Nanobody edits against an MbtH domain protein

A phenylalanine on one strand of the target, an MbtH domain protein from Actinomycetes, lay where two loops of the starting nanobody met. Nothing was tested at the bench: every structure and every effect on binding came from a model.

Target sequence: MSDLVVRLSDTDHPVEVGGPNPTPGEFRRRLTELEYVFIRFPDTVGGTELGVSVDSTSTDLSGADFGSSSGVVHVEGTLTLDFEDVRCVADIDLATLRGRGRLVVVAGSRPVA

Starting nanobody: QVQLVESGGGSVQAGGSLRLSCAASGKLSNFHAIGWFRQAPGKEREGVAALYPKAGVTYYADSVKGRFTVSLDNAKNTVYLQMNSLKPEDTALYYCAATRDGLVGGLEPDYYSYWGQGTQVTVSA

Residues were numbered sequentially along each chain, without an antibody numbering scheme. The phenylalanine was the target's F38, and the binder's A55, V57 and V104 all rested against it. The neighboring target Y36 met H32 of CDR1 and K54 and A55 of CDR2. In CDR3, residues 101 to 104 ran along the target's E49 to G51 and T80 to D82, with L103 against target L50 and L81. Each round made one edit to the best design so far.

Round 1. G102T yielded a binder predicted to grip the target far less firmly than the starting design. In CDR3, the glycine backbone had hydrogen-bonded to the backbones of target G51 and T80. With threonine, the model could not place the binder reliably. Such close backbone pairing probably left no room for a branched side chain.

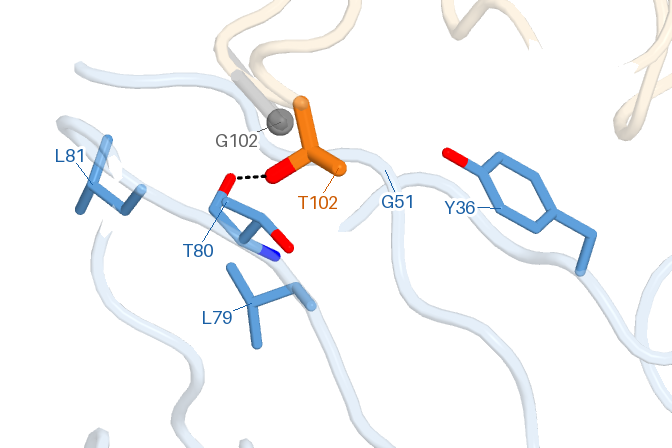
G102T near target G51, T80 and L81, with the old residue gray, the new one orange and the target's residues blue. These views use one predicted model apiece and draw its polar contacts as dashes; a bond that most other predictions lack is treated as absent in the text.

Round 2. Introduced into the starting binder, G102L was a large setback for predicted binding. Leucine branches farther from the backbone than threonine, yet it too left the binding mode uncertain. The pairing with target G51 and T80 seemed to need glycine's small size or its unusual backbone freedom.

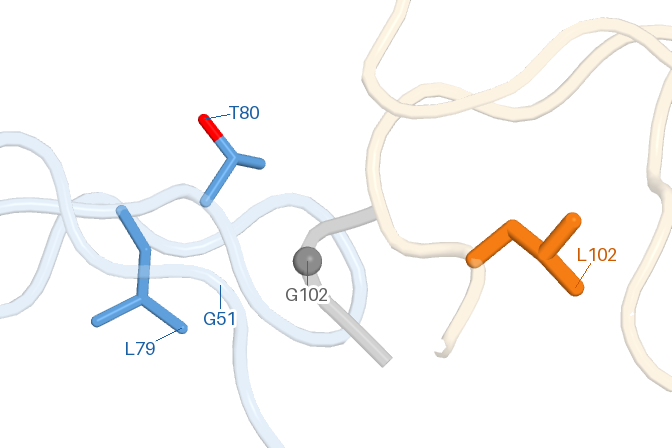
G102L laid onto the earlier design's pose, near target G51, L79 and T80.

Round 3. The D101S variant brought no gain and no loss in predicted binding, and was set aside. The CDR3 aspartate had leaned on target L81 and hydrogen-bonded to the backbone of D82, despite sharing that residue's negative charge. Serine only grazed target T80, L81 and D82. Relief from repulsion may have offset the lost contacts.

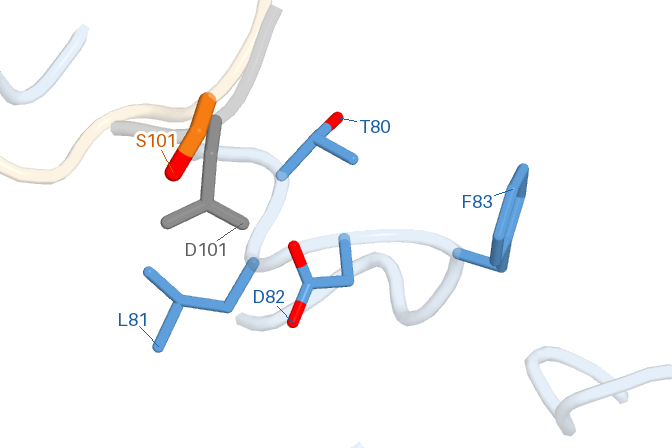
D101S beside target T80, L81 and D82.

Round 4. V104Y gave a binder expected to hold the target much more loosely than the best design so far. The CDR3 valine had nestled against target F38, E49 and L50, its backbone hydrogen-bonded to that of E49. The tyrosine variant had no dependable docked structure, suggesting that the ring was too large for this space.

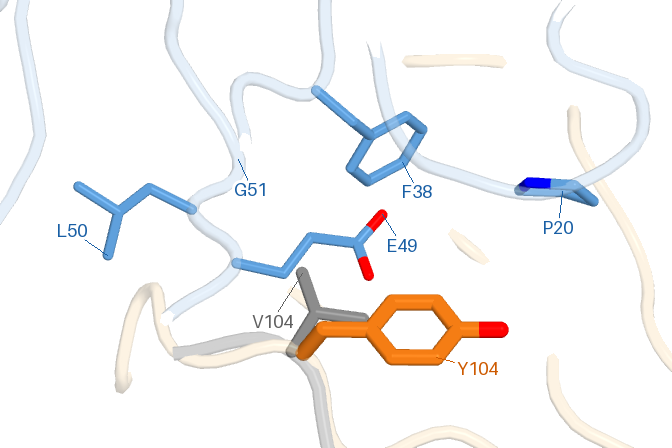
V104Y among target F38, E49, L50 and G51.

Round 5. V104K was a severe setback for modelled binding. Valine's contacts with target F38, E49 and L50 again gave way to an uncertain arrangement. Although lysine could in principle pair with E49, a long, charged chain was probably a poor substitute for a compact hydrocarbon beside F38 and L50.

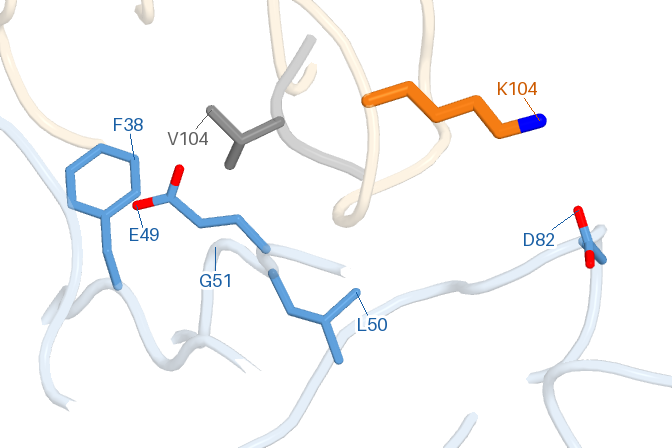
V104K laid onto the earlier design's pose, near target F38, E49 and L50.

Round 6. The D101G variant was dropped, with far worse predicted binding. Glycine merely brushed target T80, giving up the hold on L81 and D82, and the binder's L103 lost contact with target L50. Since serine had been tolerated, the likely trouble was a loop made too flexible by consecutive glycines.

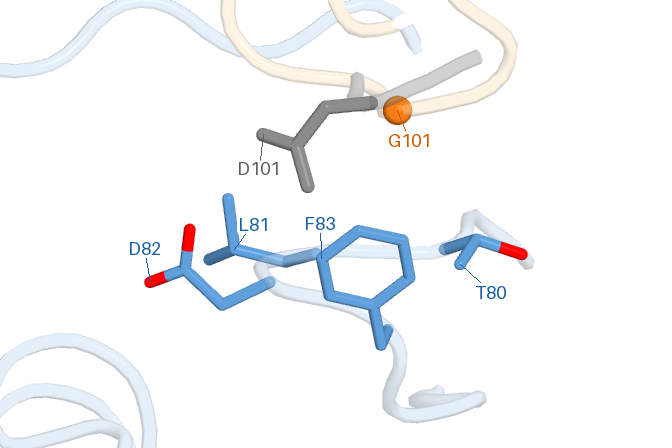
D101G beside target T80, L81 and D82.

Round 7. V104I yielded a binder predicted to grip the target more firmly, and it became the best design so far. Isoleucine kept valine's contacts with target F38, E49 and L50, including the backbone hydrogen bond, and also reached G51. Its extra carbon apparently filled spare room while preserving the branched shape that suits an extended backbone.

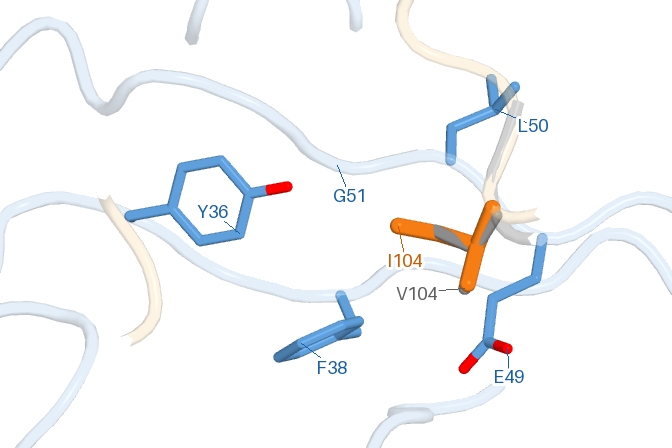
V104I among target F38, E49, L50 and G51.

Round 8. Introduced into the V104I binder, H32K was a setback for computed binding. The CDR1 histidine had both hydrogen-bonded to target Y36 and lain against it. Lysine bonded to target S53 instead. A flexible chain reaching a serine seemed a poor trade for a ring fitted against the tyrosine.

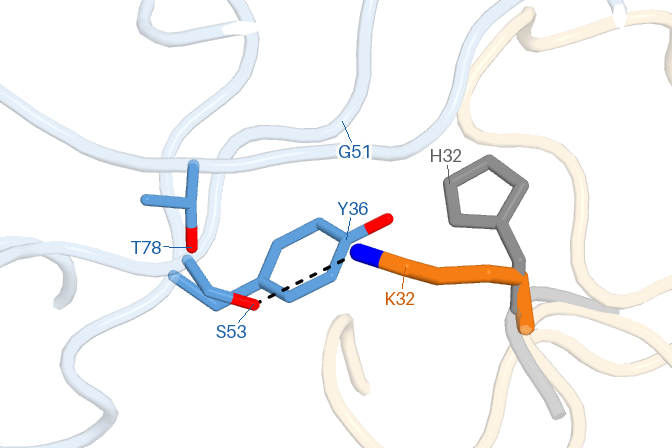
H32K near target Y36 and S53.

Round 9. The I104N variant was dropped, as it was predicted to bind worse. Asparagine retained the backbone pairing, still touched target F38 and E49, and added a hydrogen bond to E49, but it lost L50 and G51. The polar gain evidently did not repay the lost hydrophobic fit.

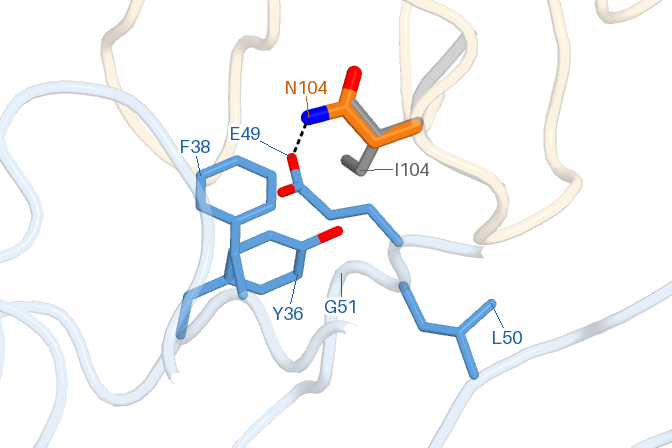
I104N among target F38, E49, L50 and G51.

Round 10. Y59M produced a binder expected to hold the target about as firmly as the best design so far, and was not kept. The CDR2 tyrosine had only skimmed target P20 and F38. Methionine made no lasting contact, and the binder's I104 slipped away from target G51. The ring itself appeared to contribute little.

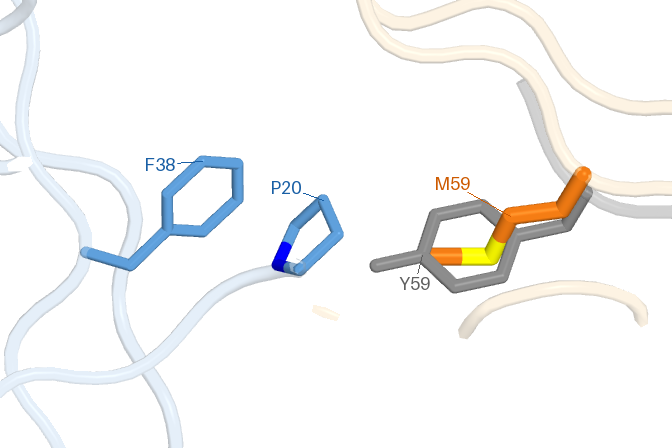
Y59M near target P20 and F38.

Round 11. D101K was a major setback for predicted binding. Replacing aspartate with lysine might have turned repulsion from target D82 into attraction, but the model found no convincing complex. Charge alone was thus a poor guide, and the long side chain may not have fitted where aspartate met target L81 and the D82 backbone.

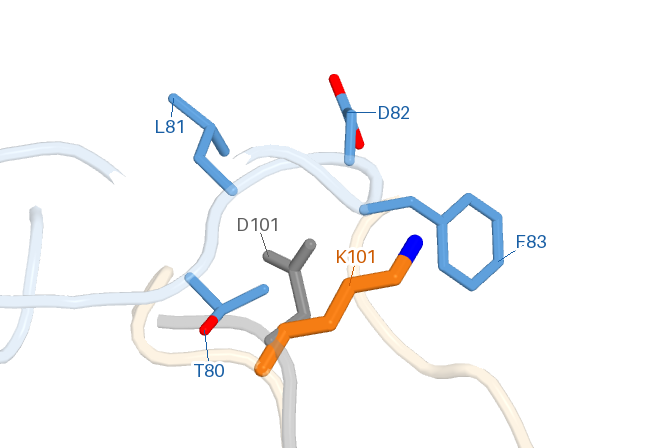
D101K near target L81, D82 and F83.

Round 12. The Y59E variant was dropped, its modelled binding much worse. Tyrosine's light touch on target P20 and F38 was replaced by an unresolved binding mode. Because methionine had been tolerated, introducing charge near these nonpolar residues was a likelier cause than losing the ring.

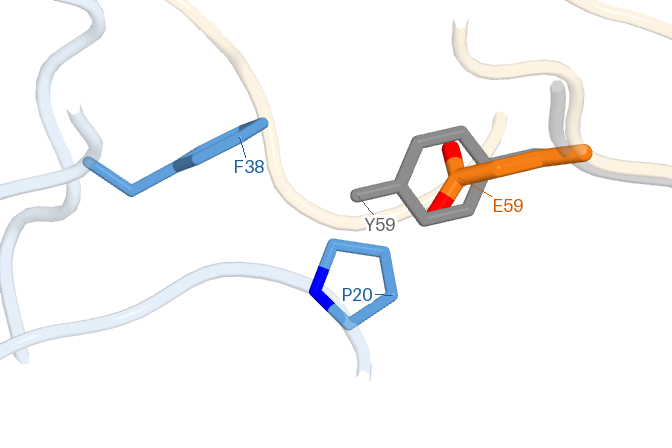
Y59E laid onto the earlier design's pose, near target P20 and F38.

Round 13. G106R yielded a binder predicted to grip the target more firmly, and was carried forward with V104I. This CDR3 glycine had made no persistent contact, whereas arginine formed a salt bridge with target E49. The long side chain presumably reached the acid without displacing I104, so that both the backbone and the side chain of E49 were engaged.

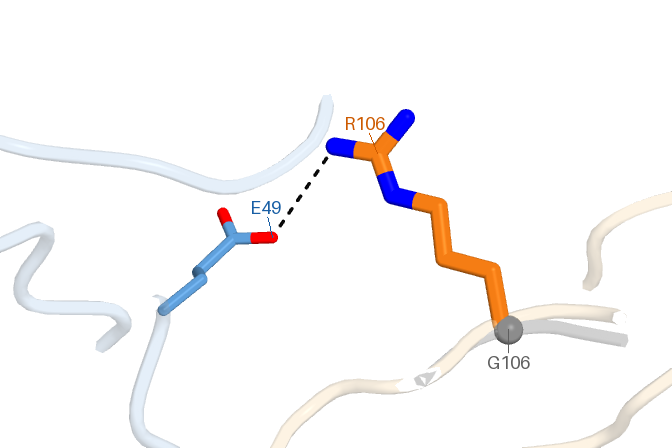
G106R beside target E49.

Round 14. Introduced into the V104I+G106R binder, D101N was a large setback for predicted binding. Asparagine still leaned on target L81 and hydrogen-bonded to D82, now without the like charge. Elsewhere, the binder's A55 gained a backbone hydrogen bond to target R30, while H32 stopped lying against target Y36. The binder may have shifted, but the contacts did not explain so large a loss.

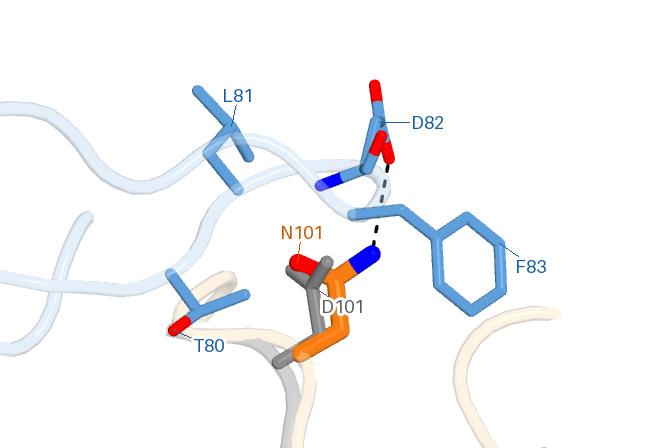
D101N beside target L81, D82 and F83.

Round 15. The Y59R variant was dropped, with far poorer computed binding. Tyrosine had lightly touched target G19, P20 and F38, and with arginine the binder's placement became unreliable. Both charges had now fared badly here, which suggested a preference for an uncharged side chain.

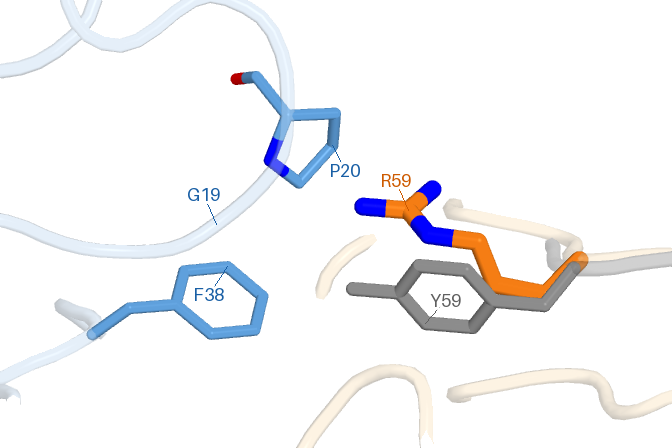
Y59R laid onto the earlier design's pose, near target G19, P20 and F38.

Round 16. I104N, this time alongside R106, gave a binder predicted to hold the target less firmly than the best design so far. Asparagine again added a hydrogen bond to target E49 and gave up L50 and G51. The binder's Y52 settled against target F38, but that apparently could not replace isoleucine's nonpolar contacts.

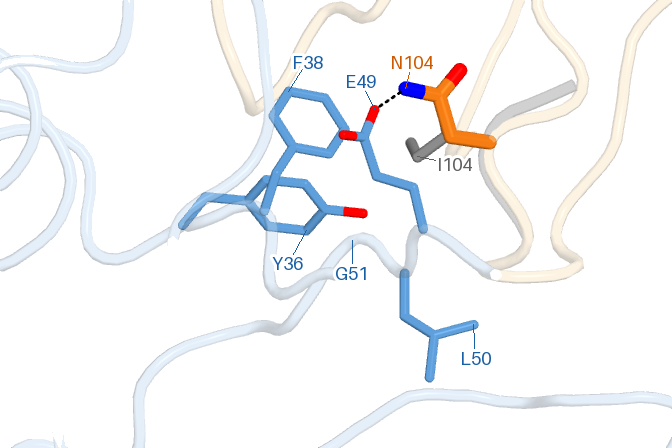
I104N near target Y36, F38, E49 and L50.

Round 17. I104Y was a heavy setback for expected binding. Unlike in round 4, the tyrosine could be placed: it touched target F38 and E49 and kept the backbone pairing, but missed L50 and G51. The binder's A55 also gained a backbone hydrogen bond to target R30. The ring seemed unable to enter the space that isoleucine filled.

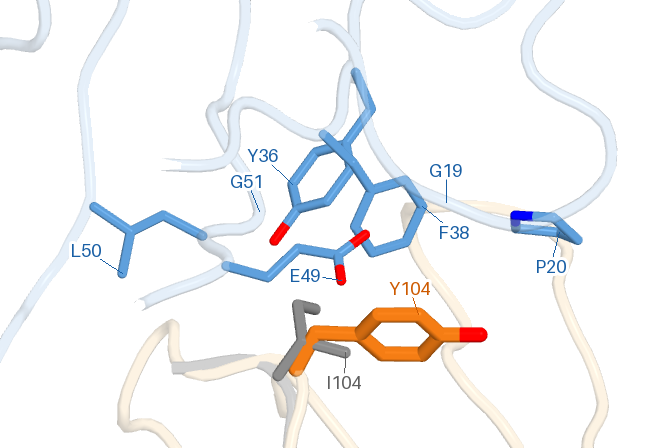
I104Y near target P20, F38, E49 and L50.

Round 18. The Y52S variant was dropped, being predicted to bind far worse. This CDR2 tyrosine had made only glancing contact with target Y36, yet serine left the complex poorly defined. So faint a contact could not account for that, and the ring may instead have supported the binder's own loops.

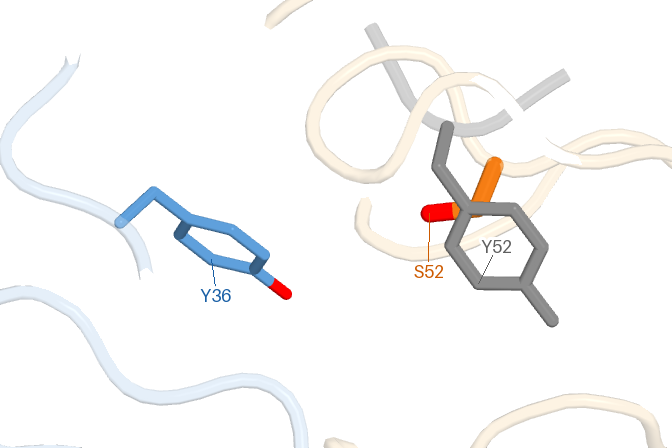
Y52S near target Y36.

Round 19. A55P yielded a binder predicted to grip the target more firmly, and it was kept. Like alanine, proline rested against target Y36 and F38, and the binder's neighboring K54 gained a hydrogen bond to the backbone of target E35. Proline's nonpolar ring suits aromatic surfaces, and it may have stiffened CDR2 in a shape that positioned the lysine.

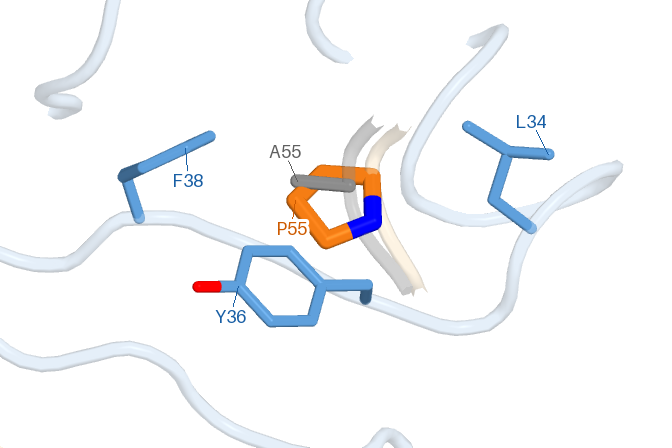
A55P against target Y36 and F38, with L34 nearby.

The best design overall was A55P+V104I+G106R. Its predicted binding was far better than that of the start, and its interface was modelled with confidence.

Final nanobody: QVQLVESGGGSVQAGGSLRLSCAASGKLSNFHAIGWFRQAPGKEREGVAALYPKPGVTYYADSVKGRFTVSLDNAKNTVYLQMNSLKPEDTALYYCAATRDGLIGRLEPDYYSYWGQGTQVTVSA

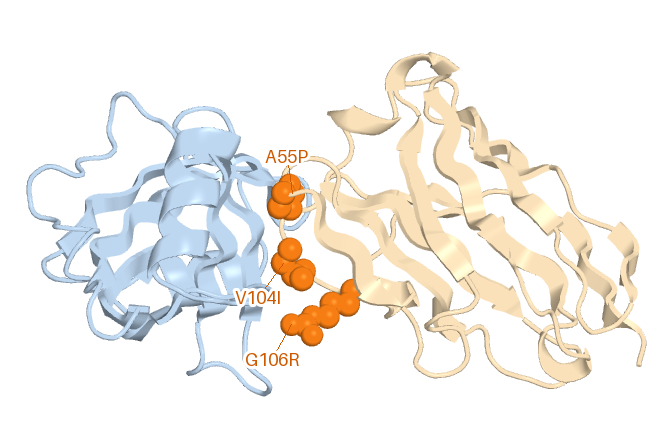
The final complex, with the target pale blue, the binder pale orange and the side chains that differ from the start as orange spheres.

Against this target, the predictions favored a CDR3 that paired backbone to backbone with target E49, G51 and T80. That meant glycine at binder position 102, flanked by L103 (never varied) against target L50 and L81. Position 104 did best with a compact, branched hydrophobic residue against target F38 and L50, isoleucine ahead of valine, while arginine at 106 engaged target E49. Around the target's aromatic Y36 and F38, they favored histidine at binder position 32 and proline at 55, with K54 reaching the E35 backbone and V57 covering target P20 and F38.

The predictions disfavored threonine or leucine at binder position 102, polar, charged or aromatic replacements at 104, lysine at 32, either charge at 59, and shrinking Y52 to serine. At 101, aspartate or serine was acceptable, whereas glycine, lysine and asparagine were not, so removing the like charge beside target D82 brought no predicted reward.